The target is large ribosomal subunit protein uL30 from a Gammaproteobacteria bacterium.

Target sequence: MAEDNAKTATTSGKRMIRVTQTKSAAGRLKRHKACVAGLGLRRIGHTVEVEDTPAVRGMINRVSYMVQVVGEANATMPQSGSRAVVGRK

Starting binder sequence: SPERRRLRRMLDFLGRILDSIENMIDYYERRGGSGEARRIIRILMRMMRTVAEIYFIVDERLEAAQ

Folding the sequences together gives this model.
Amino acid sequence: MAEDNAKTATTSGKRMIRVTQTKSAAGRLKRHKACVAGLGLRRIGHTVEVEDTPAVRGMINRVSYMVQVVGEANATMPQSGSRAVVGRK
Amino acid sequence: SPERRRLRRMLDFLGRILDSIENMIDYYERRGGSGEARRIIRILMRMMRTVAEIYFIVDERLEAAQ
């Protein structure tokens, strides 16, 4: 007996993420400017809500140095693991 | 290779479209303030995002063709 439980999934359960522009797109490579445009970002401090899709993640990854996904860690801090040598006093 | 040249031409064309859309948005923002101007900007923004996504996909194909 086959159970007829075929689920016709349409666009339900869309995941949304918020992305903020942290650096200007001025003077950047065309392909990086295109990614910023594809995310809908227009200026520093601008935050947009976009669907979390592989294409959107690809664009974010290409310009990760100039955007921040709200609530996700980014490699934005200098490495602080160097041995600190303080002059002896 | 002929495929890489074709993809490059597509990227150049898409890039020109993006530039044109961005210029149109800038034009309406400078002269904006009307409800019609804001409506046009919203449509142009949607177009820009769609074209930019296509640009990204074509760019990925060009990289893979290497």

Every structure and binding outcome described here is a computational prediction, not a measurement.

## Candidate 1: A52Q

A52Q ranks far worse than the starting design, which remains the current lead. On the binder's second helix, A52 rests against target A37. The mutant cannot be placed reliably, but a plausible inference is that glutamine is too large for a spot where a methyl group fits.

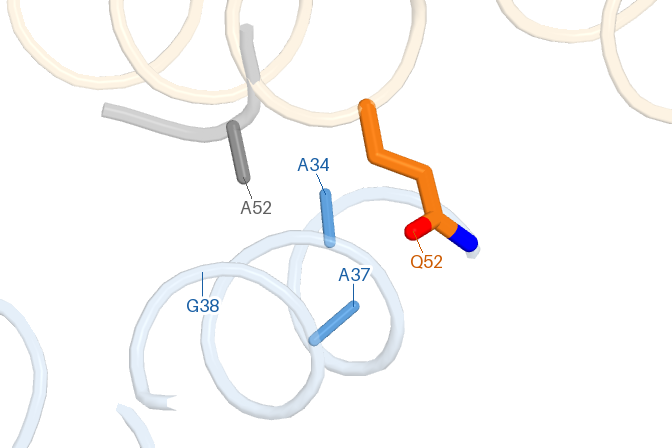
A52Q beside target A34, A37 and G38, with the old side chain gray, the new one orange and target residues blue. Only one of the repeated predictions is pictured each time, with dashes for its possible hydrogen bonds; the description keeps to bonds found in a majority of the models.

## Candidate 2: Y55E

Y55E is predicted to weaken binding greatly. Binder Y55, also on the second helix, lies against target R31 and A34. No dependable complex emerges with glutamate, which suggests that a charge complementary to arginine cannot replace the ring's broad packing surface.

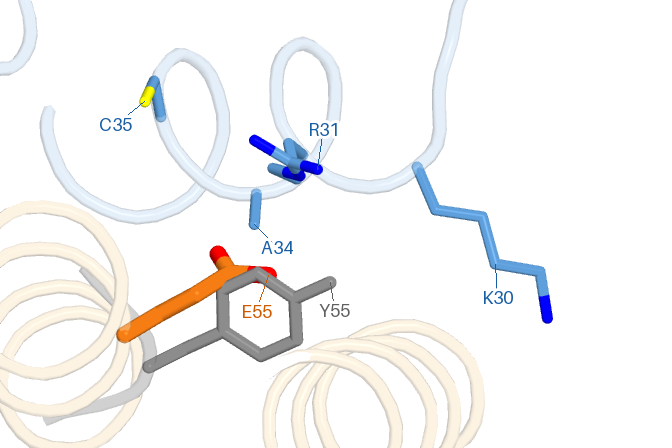
Y55E with target K30, R31, A34 and C35.

## Candidate 3: E22V+Y55R

E22V+Y55R is computed to be highly unfavorable. Binder E22, on the first helix, only grazes target R42, while Y55R exchanges the ring for a positive charge near target K30 and R31. Repulsion is plausible, but the binding geometry is uncertain and neither mutation is tested alone.

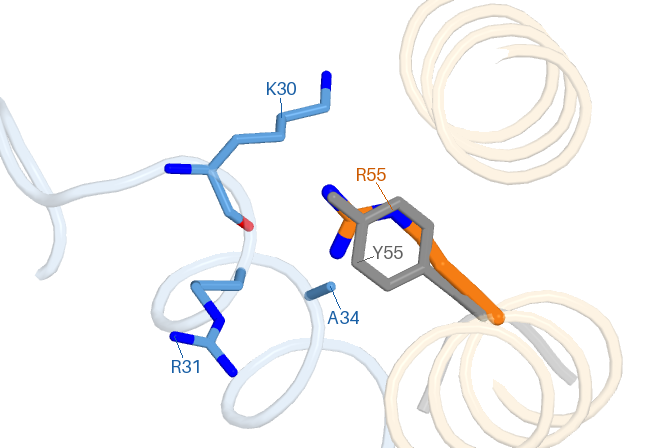
Y55R, laid onto the earlier design's pose, with target K30, R31 and A34.

## Candidate 4: E29W+E53L

E29W+E53L ranks worse than the current lead. On the first helix, tryptophan gives up E29's salt bridge to target R42 and finds no lasting partner, and binder D26 loses its bridge to that arginine too. On the second helix, position 53 shifts from target A55 to M59. The lost charge pairs may outweigh this new hydrophobic contact.

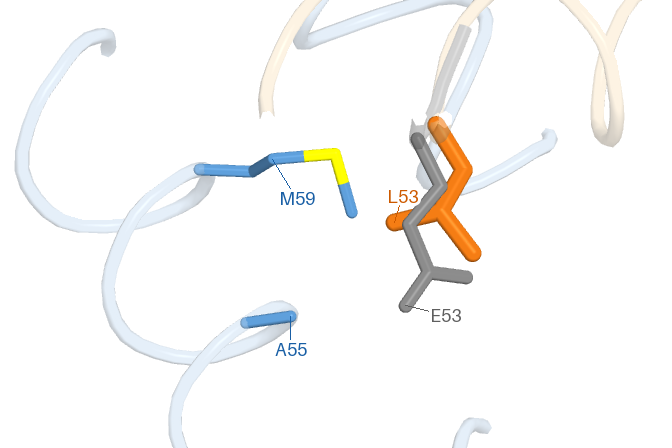
E53L with target A55 and M59.

## Candidate 5: D19E+A52I

The D19E+A52I candidate is expected to be a much weaker binder. D19E lengthens the first-helix acid that pairs with target K30, and A52I adds branched bulk beside target A37. The resulting placement is unreliable. Crowding at binder position 52 would agree with A52Q, though D19E may contribute.

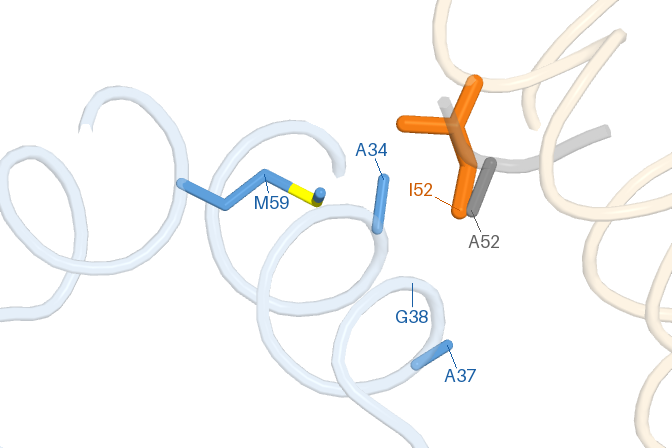
A52I with target A34, A37, G38 and M59.

## Candidate 6: L18I

L18I ranks about the same as the current lead and is not kept. Leucine on the first helix sits against target A34, whereas isoleucine only brushes A34 and A37. Binder G15 also loses its backbone hydrogen bond to target K30, so these contacts appear to matter little.

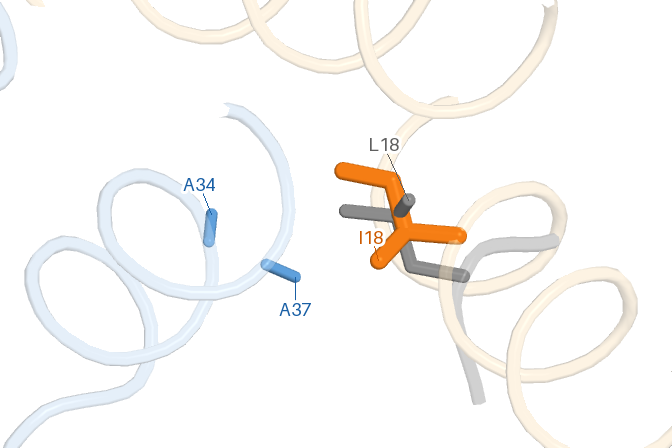
L18I with target A34 and A37.

## Candidate 7: D26N+F56L

D26N+F56L is predicted to impair binding severely. Neutral asparagine forfeits D26's salt bridge to target R42. On the second helix, F56 spans target C35, G58, M59 and R62; the smaller leucine reaches A34, C35 and M59 instead. Lost charge, reduced coverage or both could be responsible.

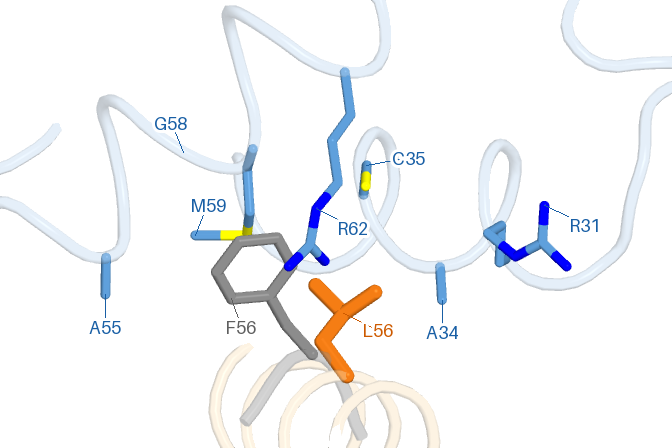
F56L with target residues including A34, C35, G58, M59 and R62.

## Candidate 8: E36A+D59E

With E36A+D59E, the design ranks far worse. Binder E36 has no persistent target contact, while D59, further along the second helix, bridges target R31 and R62. The mutant's orientation is unresolved. An extra methylene may misalign those salt bridges, although an effect of E36A cannot be excluded.

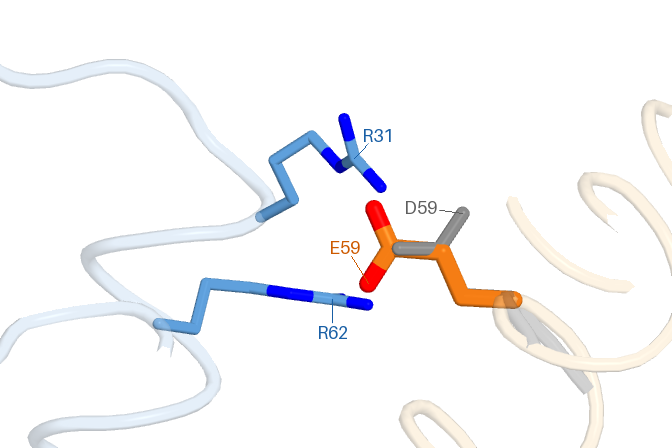
D59E, laid onto the earlier design's pose, with target R31 and R62.

## Candidate 9: R49H+E63Q

R49H+E63Q is computed to be strongly unfavorable. Binder R49 lies against target loop residue G40, and E63 pairs with target R31 and R62. The mutations replace a flexible chain with a ring and neutralize an acid. Either could hurt, and there is no trustworthy model of the complex to distinguish them.

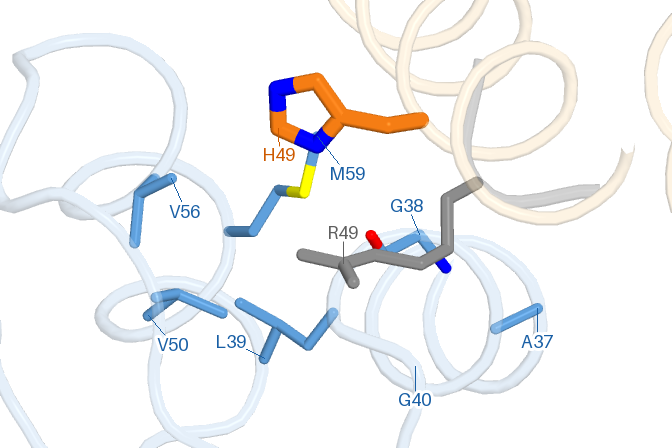
R49H with target residues including A37, G38, L39 and G40.

## Candidate 10: M48L+E53R

M48L+E53R is predicted to strengthen binding, and this candidate becomes the current lead. Leucine preserves the second helix's contact from position 48 to target A37. Where binder E53 touched target A55, arginine lies along target G38 and M59 and hydrogen-bonds to the G38 backbone.

Arginine suits such a site, because its long stem can pack while its tip donates a hydrogen bond to a carbonyl. Nearby, binder A52 gains contact with target A34 as L18 loses it, and binder M45 and R49 leave target G40. The new hydrogen bond is an attractive explanation, but the credit belongs to the pair of mutations.

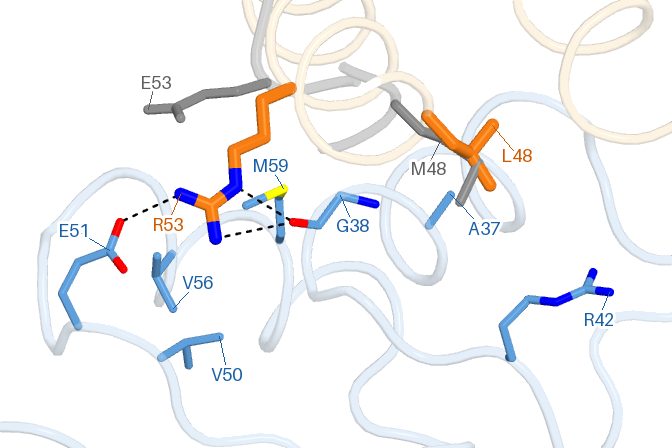
M48L+E53R with target residues including A37, G38 and M59.

## Candidate 11: L48V+Y55L

Against the new lead, L48V+Y55L ranks far worse. Binder L48 meets target A37, and Y55 covers target K30, R31 and A34. Both replacements are nonpolar but smaller, and no well-defined complex results, suggesting that hydrophobicity without reach is insufficient at one or both sites.

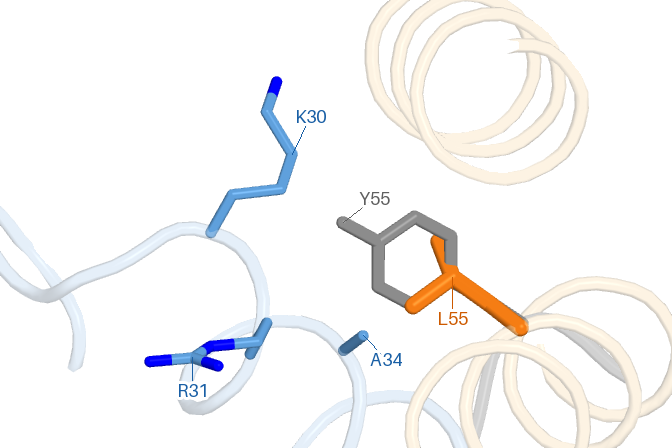
Y55L with target K30, R31 and A34.

## Candidate 12: R49Y

R49Y is expected to give a much weaker binder. Tyrosine touches target G38 just as arginine does, while binder A52 loses contact with target A34. A rigid ring may disturb the neighboring fit, but so small a change in contacts does not explain so large a penalty.

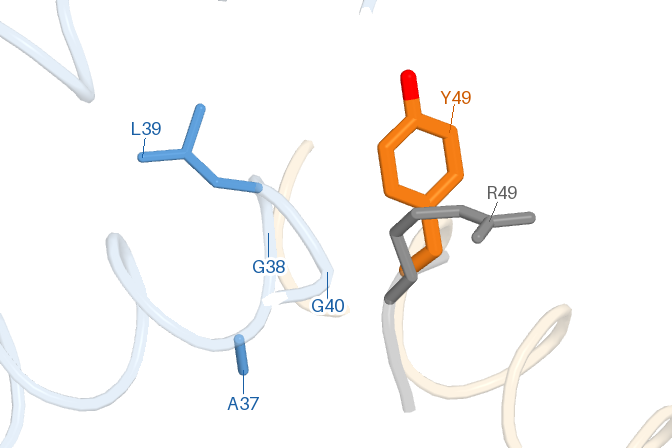
R49Y with target A37, G38, L39 and G40.

## Candidate 13: M45R

M45R is predicted to improve binding and is carried into the current lead. Like methionine, this second-helix arginine lies against target R42, but it brings like charges together. Binder E29 also loses its salt bridge to R42, while F56 gains contact with target A55. Better seating of that ring might compensate, though the contacts do not clearly account for the gain.

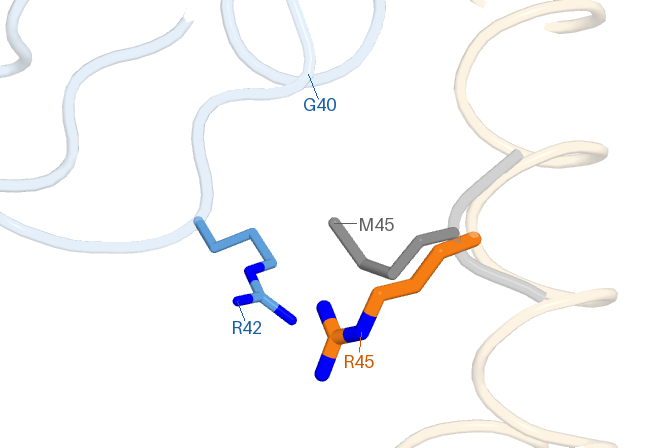
M45R with target G40 and R42.

## Candidate 14: R49K

R49K leaves predicted binding essentially unchanged and is not adopted. Lysine, also long and flexible, keeps the contact with target G38. A salt bridge that the current lead makes from binder E60 to target R62 disappears at no evident cost.

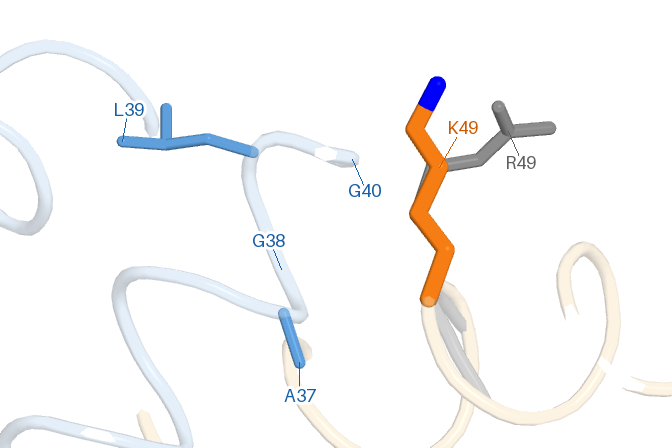
R49K with target A37, G38, L39 and G40.

## Candidate 15: D59M

D59M is computed to be unfavorable. Methionine still touches target R31 and R62 but cannot form aspartate's salt bridges. Binder F56 and E60 also lose their contacts with R62, and E63 its bridge to R31. The aspartate may therefore hold these target arginines in position for its neighbors.

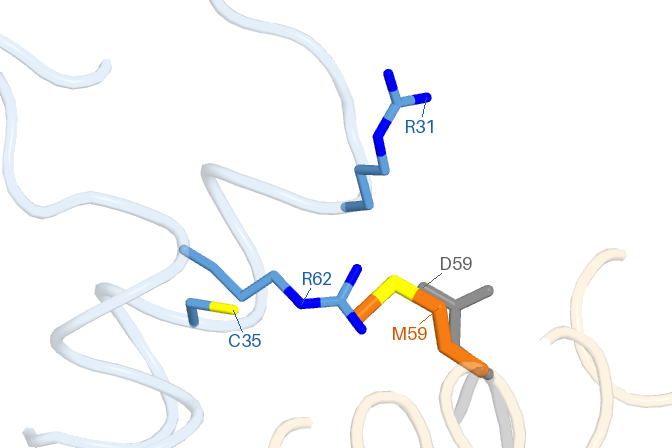
D59M with target R31, C35 and R62.

## Candidate 16: R49M

R49M ranks about level with the current lead, which is retained. Methionine keeps the contact with target G38 and adds G40, while binder E60 again loses its bridge to target R62. Taken with lysine, tyrosine and the less conclusive histidine, this suggests that flexibility matters more than charge at binder position 49.

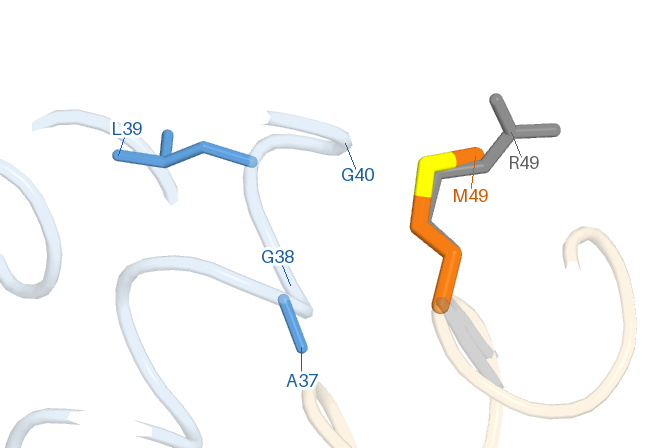
R49M with target A37, G38, L39 and G40.

## The final design

The best design is candidate 13, which carries M45R+M48L+E53R. It ranks far better than the start, and its interface is predicted with confidence.

Final binder sequence: SPERRRLRRMLDFLGRILDSIENMIDYYERRGGSGEARRIIRILRRMLRTVARIYFIVDERLEAAQ

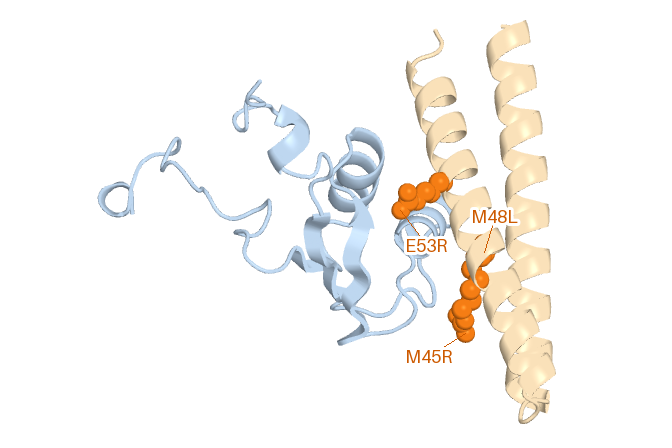
The final complex, with the target pale blue, the binder pale orange and side chains that differ from the start as orange spheres.

The predictions favor an interface carried by the binder's second helix. At its center, they prefer a small A52 against target A34 and A37, an aromatic Y55 over target K30, R31 and A34, and probably an aromatic F56 across target C35, G58 and M59. Target R31 and R62 call for acids, most clearly binder D59 and probably E63. From the first helix, D19 retains its pairing with target K30.

Toward the target's loop, the predictions favor binder L48 together with R53, which reaches the backbone of target G38. They also favor arginine at binder position 45 and a long, flexible side chain at 49, charged or not. They argue against bulk at 52, a ring at 49, losing the rings at 55 or 56, and removing the negative charge at 59.